The target was a cupin from Actinomycetes, a member of a protein family built around a small β-barrel. The sequence used here may be just one domain of the protein.

Target: MKYVQSGGTTAAGPSDWFTGAVYIDGVQSPGEDSTLSCAHVRFTPGARTFWHTHPQGQTLYVTDGIGWVGTRTSTTQEIRPGDVVFIEPGEEHWHGATPERFMSHVALNEADDEGRVVTWLDPVTDDEYSA

The site combined a few β-strand residues with surrounding loops, and mixed nonpolar side chains with acidic ones and accessible backbone. The binder was a nanobody of 124 residues.

Starting design: QVQLVESGGGLVQTGDSLRLSCAASGRTGSIQAMGWFRQAPGKERELVAAILASGTTTYYADFAKGRFTISRDNAKNMLYLRMSSLKPEDTAVYYCAADTFFLIDNGNMDADYWGQGTQVTVSS

A model of the two together, with the target as the first chain:
Amino acid sequence: MKYVQSGGTTAAGPSDWFTGAVYIDGVQSPGEDSTLSCAHVRFTPGARTFWHTHPQGQTLYVTDGIGWVGTRTSTTQEIRPGDVVFIEPGEEHWHGATPERFMSHVALNEADDEGRVVTWLDPVTDDEYSA
Amino acid sequence: QVQLVESGGGLVQTGDSLRLSCAASGRTGSIQAMGWFRQAPGKERELVAAILASGTTTYYADFAKGRFTISRDNAKNMLYLRMSSLKPEDTAVYYCAADTFFLIDNGNMDADYWGQGTQVTVSS
């Protein structure tokens, strides 16, 4: 058993991968004993990820606020606390807060055989965000 | 499951330049950020510079700005630190580091993997 006390360092999401202010707490990194990658992610109003993919998919569990998720083939979908979103392996998608509210979620990913969990693509434009 | 091996350290004179290299192997697809740290005897390890694995974002400690340049070659899985105008205060063991969780904040990087270190000694 390993215990990690709360109150660790919060990191700002890099502008290469996020639009607006996003804050990230690492929960678990993939390593020798597990391929699990887990983070608690907080989006300020209007903030969102760039378009991205996960080779092993992604599970989002919304913990607070109101958010949006989108794919290349769907309209933007609203997400609320307790909602779960499953992103298919290789599916291009984005997620973030609405323009008016914060949103927080846990993100769960698995590393592939090469250790990859994510591939970042282009920014989500304002038009794509509001679509 | 990521191995990092530094090279390029050595003894140089004040004002000289030196290039450090770091070769990454293993599950390198997991790397989200890489960086260089240094530790002088009796001091805490400190971040020198960091770079994202994807994109162009870099970070430099204040003492490194204008003198050091971090770069990477993703095709070769190499990280570099070009150091110029070296001073005796730059004497330290320099470590290559990799982060699988993409956290760079306020002059620190929470690295998951570390190299063995390479000694840089700057004589007056």

Both chains are numbered sequentially, so nanobody positions follow no antibody numbering scheme. All structures and effects on binding were computed, and none was measured in an experiment.

At the start, all three of the nanobody's binding loops met the target. In CDR1, R27, G29 and S30 hydrogen-bonded to the target's backbone from D112 to G115. In CDR2, L52 rested on the target's P14, D16 and W17, while T56 and T57 hydrogen-bonded to D16. In CDR3, F101 lay against the target's G26, C38 and A39, F102 against W17 and I24, and L103 against A11.

The first step was T56N, and its predicted affinity came out about even with that of the starting design. Asparagine kept threonine's backbone-mediated hydrogen bond to the target's D16, which may be why the exchange of two small polar side chains mattered little. New contacts elsewhere, from binder S54 to target W17 and binder D105 to target A12, brought no clear gain, and T56 stayed.

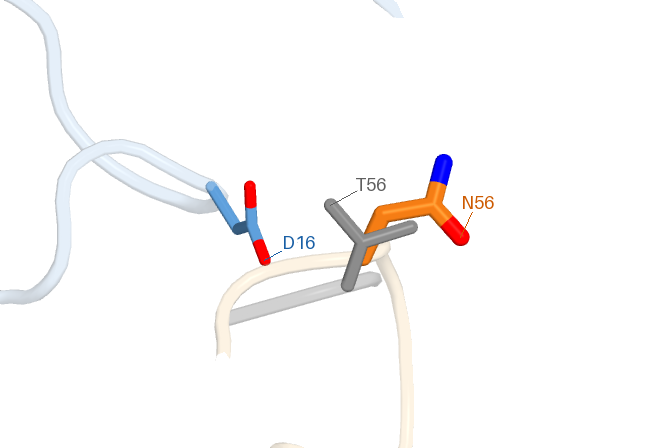
T56N is shown beside the target's D16, with the old side chain gray, the new one orange and target residues blue, as in the other close-ups. These views use one predicted model apiece and draw its polar contacts as dashes; the description keeps to bonds found in a majority of the models.

With S30L, in CDR1, the modelled grip on the target was far tighter than before. Serine had touched the target's G115 and shared a backbone hydrogen bond with it. Leucine kept both contacts and also reached P30, whose nonpolar ring probably suited a larger hydrocarbon neighbor. Elsewhere, binder S54 bonded to W17, L103 reached T9, F101 traded A39 for A11, and R27 stopped packing against E114. This variant became the running best.

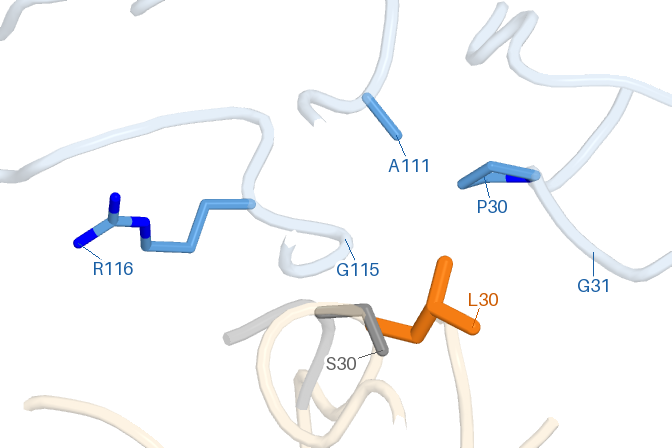
S30L is shown with the target's P30, G31, A111, G115 and R116.

In silico, G55I lowered affinity sharply. The CDR2 glycine had only grazed the target's D16, yet with isoleucine no reliable bound arrangement emerged. So slight a contact does not explain the result, though the loop may have needed glycine's small size or backbone freedom. The edit was dropped.

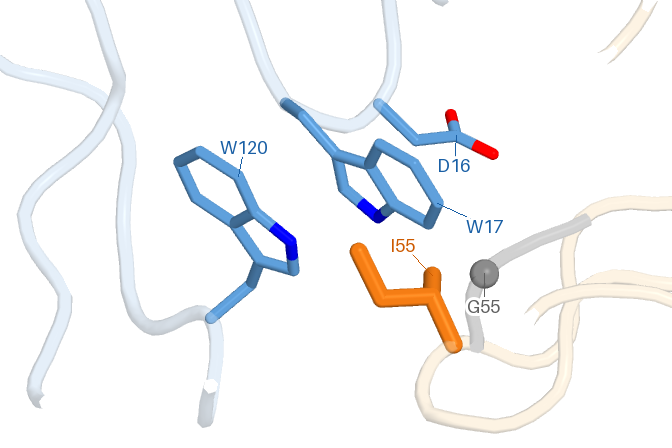
G55I is shown with the target's D16, W17 and W120.

Introduced into CDR3, F102S was a major setback for predicted binding. In the running best, the phenylalanine sat against the target's A11, P14, W17 and I24, a largely nonpolar patch. With serine the nanobody could not be placed with confidence, plausibly because a small polar group left that patch uncovered. F102 stayed.

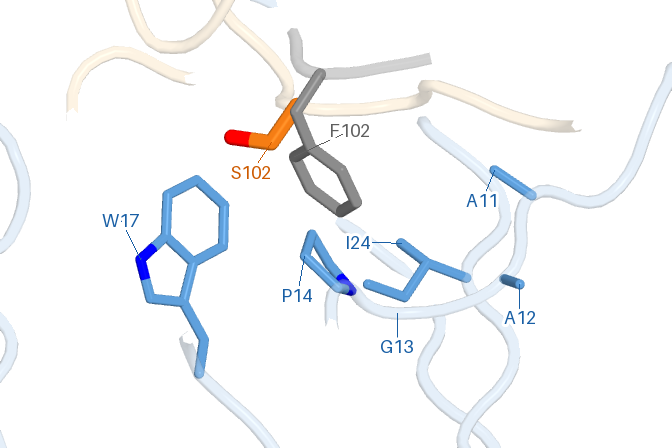
F102S is shown with the target's A11, P14, W17 and I24.

The computed affinity of the F102L variant came out far behind the running best. Leucine preserved the nonpolar character, but it too gave no dependable pose and was discarded. The patch around the target's W17 therefore seemed to need a particular shape as well as a hydrophobic partner.

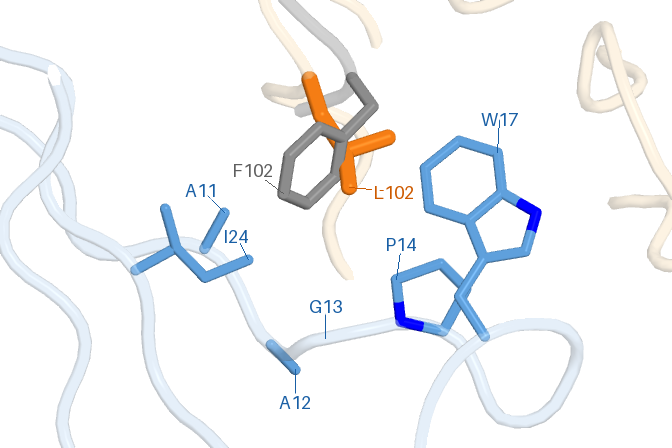
F102L is shown among the target's A11, P14, W17 and I24.

The F102Y variant's predicted hold was looser than before. Tyrosine adds only a hydroxyl to the phenylalanine ring, yet it made no consistent contact with the target. Next to it, binder F101 swapped A11 for A39, and L103 lost T9. The patch may have offered neither room nor a partner for the hydroxyl, and phenylalanine was retained.

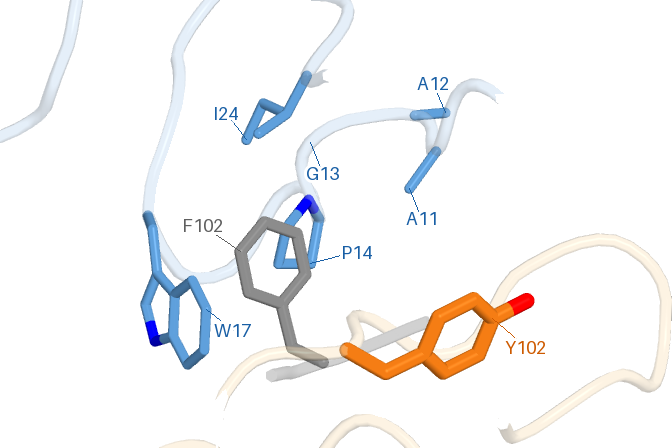
F102Y is shown against the target's A11, P14, W17 and I24.

Back in CDR1, L30K was predicted to lower affinity greatly. Leucine had packed against the target's P30 and G115, whereas lysine yielded no trustworthy pose. A positive charge probably fitted poorly beside the proline ring and the target's nearby R116. L30 remained.

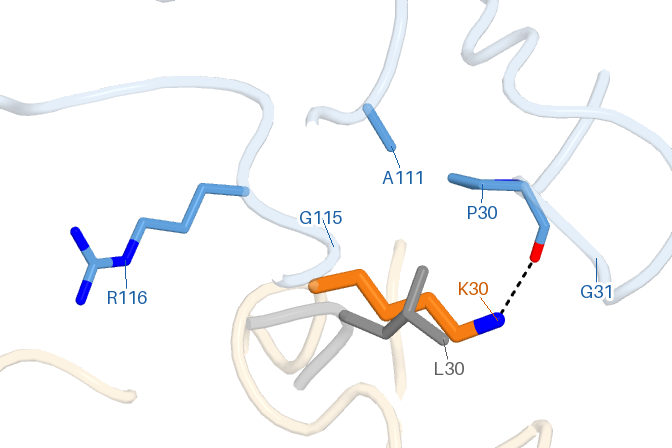
L30K is shown with the target's P30, G115 and R116.

In CDR2, S54M was an improvement for modelled binding. The backbone hydrogen bond to the target's W17 survived, and methionine added packing against W120, which serine had not reached. A long, flexible, nonpolar side chain can settle against a tryptophan ring, and this likely accounted for the gain. The running best now carried S30L/S54M.

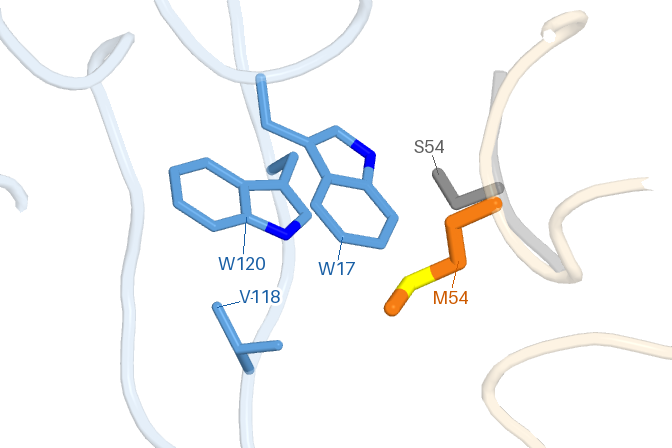
S54M is shown with the target's W17, V118 and W120.

Set against that design, M54R came out behind in predicted affinity. Arginine kept the backbone bond to W17 but lost the packing on W120 and brought its positive charge close to the target's R116. Lost packing and repulsion probably both contributed, so length alone did not appear to be enough. Methionine was kept.

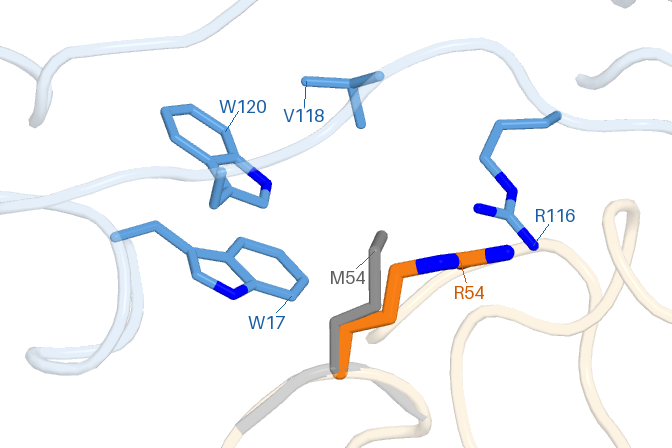
M54R is shown with the target's W17, R116, V118 and W120.

With F101K, the computed grip was looser than before. The CDR3 phenylalanine had covered the target's A11, I24 and G26, while lysine merely brushed S29. Its neighbors shifted too: binder F102 gained A39 but lost P14 and W17, and L103 lost T9. The ring at 101 may thus have helped seat the whole loop, and the edit was set aside.

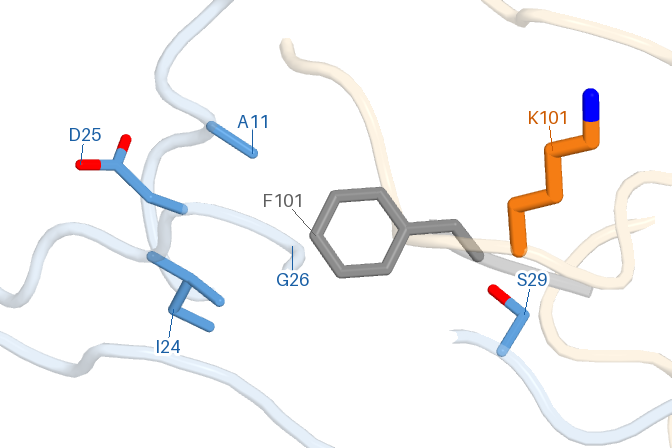
F101K is shown with the target's A11, I24, D25, G26 and S29.

In silico, F102I reduced affinity for the target. Isoleucine still met P14, W17 and I24, but it missed A11. A branched side chain apparently covered the patch less completely than the flat ring, and F102 stayed.

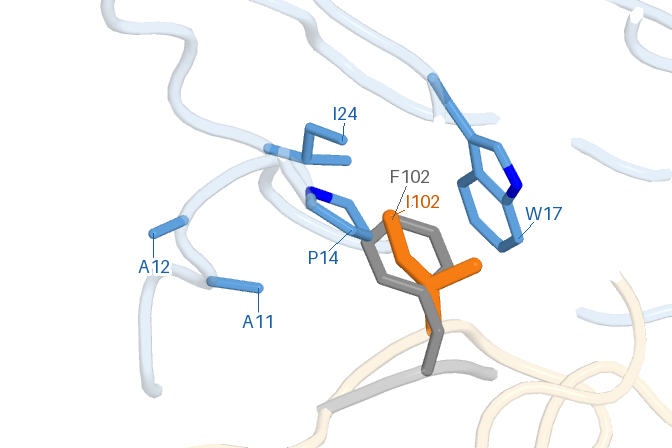
F102I is shown with the target's A11, A12, P14, W17 and I24.

Tried again, now on the design carrying M54, F102S was a large setback for predicted binding. This time a pose was available, in which serine touched only W17 of phenylalanine's former partners. Binder F101 moved from A11 and I24 to S29, and L103 lost T9. The added packing in CDR2 evidently could not make up for the missing ring, and the edit was not kept.

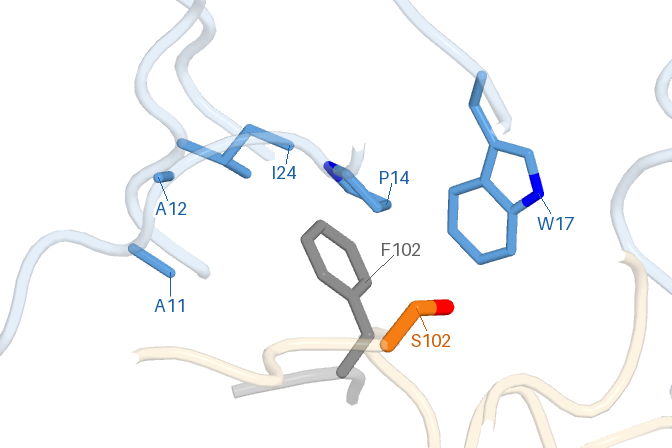
F102S is shown on the M54 design, with the target's A11, A12, P14, W17 and I24.

The modelled affinity of Q32V, in CDR1, came out behind the running best. Glutamine had lightly touched the target's W17 and V117, and valine grazed only W17. The larger changes lay in CDR3, where F101 left A11 and I24 for S29 and L103 lost T9. Glutamine may have supported that loop indirectly, and it was retained.

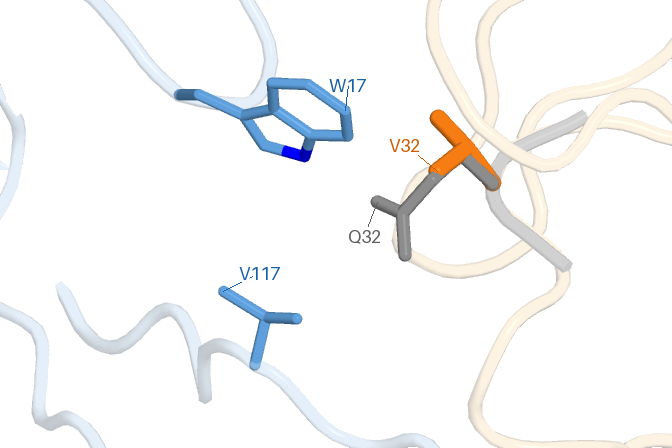
Q32V is shown with the target's W17 and V117.

The F101W variant's predicted grip was tighter than before. Tryptophan kept the contacts with the target's I24 and G26 and exchanged A11 for D25, while binder L52 lost its packing on D16. The broader ring probably lay well along this stretch of strand, where glycine leaves the backbone exposed. The running best became S30L/S54M/F101W.

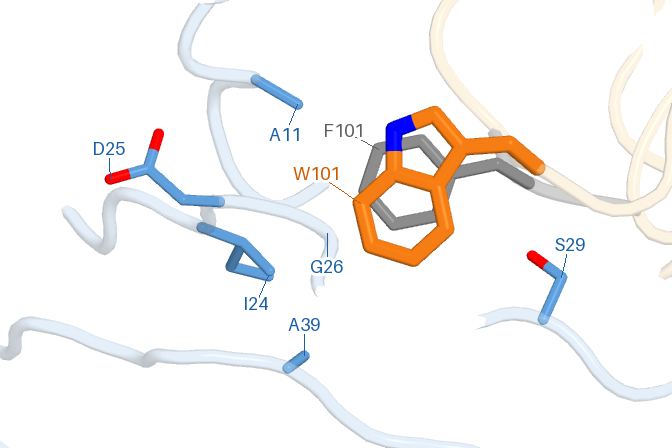
F101W is shown with the target's A11, I24, D25, G26, S29 and A39.

In silico, A33L raised affinity for the target. Neither alanine nor leucine at this CDR1 position made lasting contact with it, so direct packing does not explain the gain. Elsewhere, binder L52 regained D16 and D105 formed a hydrogen bond to T9. Leucine may have adjusted how the loops sat against one another, and the edit was kept.

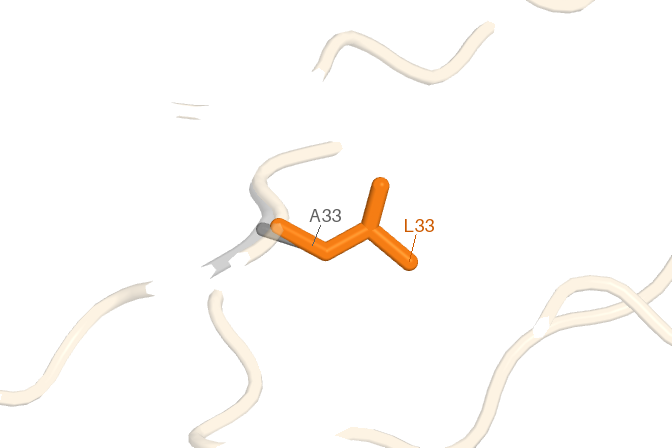
A33L is shown alone, with no target residue close enough to be drawn.

The best design overall was S30L/A33L/S54M/F101W. It had a confidently modelled interface and was predicted to bind far better than the start.

Final design: QVQLVESGGGLVQTGDSLRLSCAASGRTGLIQLMGWFRQAPGKERELVAAILAMGTTTYYADFAKGRFTISRDNAKNMLYLRMSSLKPEDTAVYYCAADTWFLIDNGNMDADYWGQGTQVTVSS

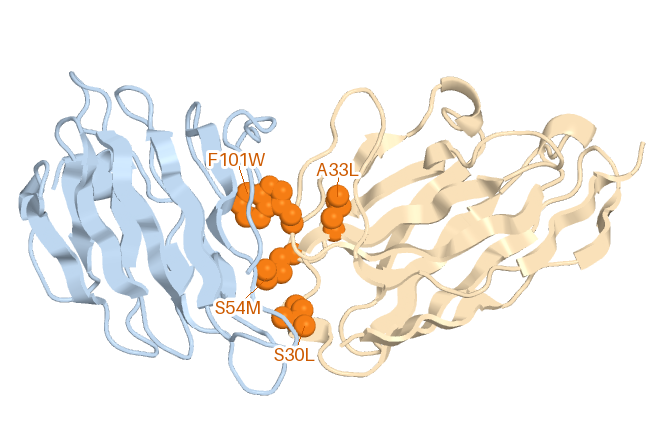
The whole final complex is shown with the target pale blue, the binder pale orange and the side chains that differ from the start as orange spheres.

Against this target, the predictions favored nonpolar side chains of the right shape, set among hydrogen bonds that largely involved backbone. CDR3 called for phenylalanine at 102, on the target's A11, P14, W17 and I24, and a broad aromatic ring at 101, with tryptophan along I24 to G26 the best of those tried. On either side, the models preferred leucine at 30 against the target's P30 and G115, and methionine at 54, which finally lay against W17, V118 and W120. Leucine at 33 seemed to help indirectly. The hydrogen bonds from binder R27, G29 and L30 to the target's D112 to G115, and from T56 and T57 to D16, were present at both start and finish.

The predictions argued against positive charge at binder positions 30, 54 and 101, and against smaller, branched or hydroxyl-bearing replacements for F102. They also favored keeping G55 and Q32, where bulkier isoleucine and shorter valine, respectively, lowered the computed affinity even though the original residues hardly met the target.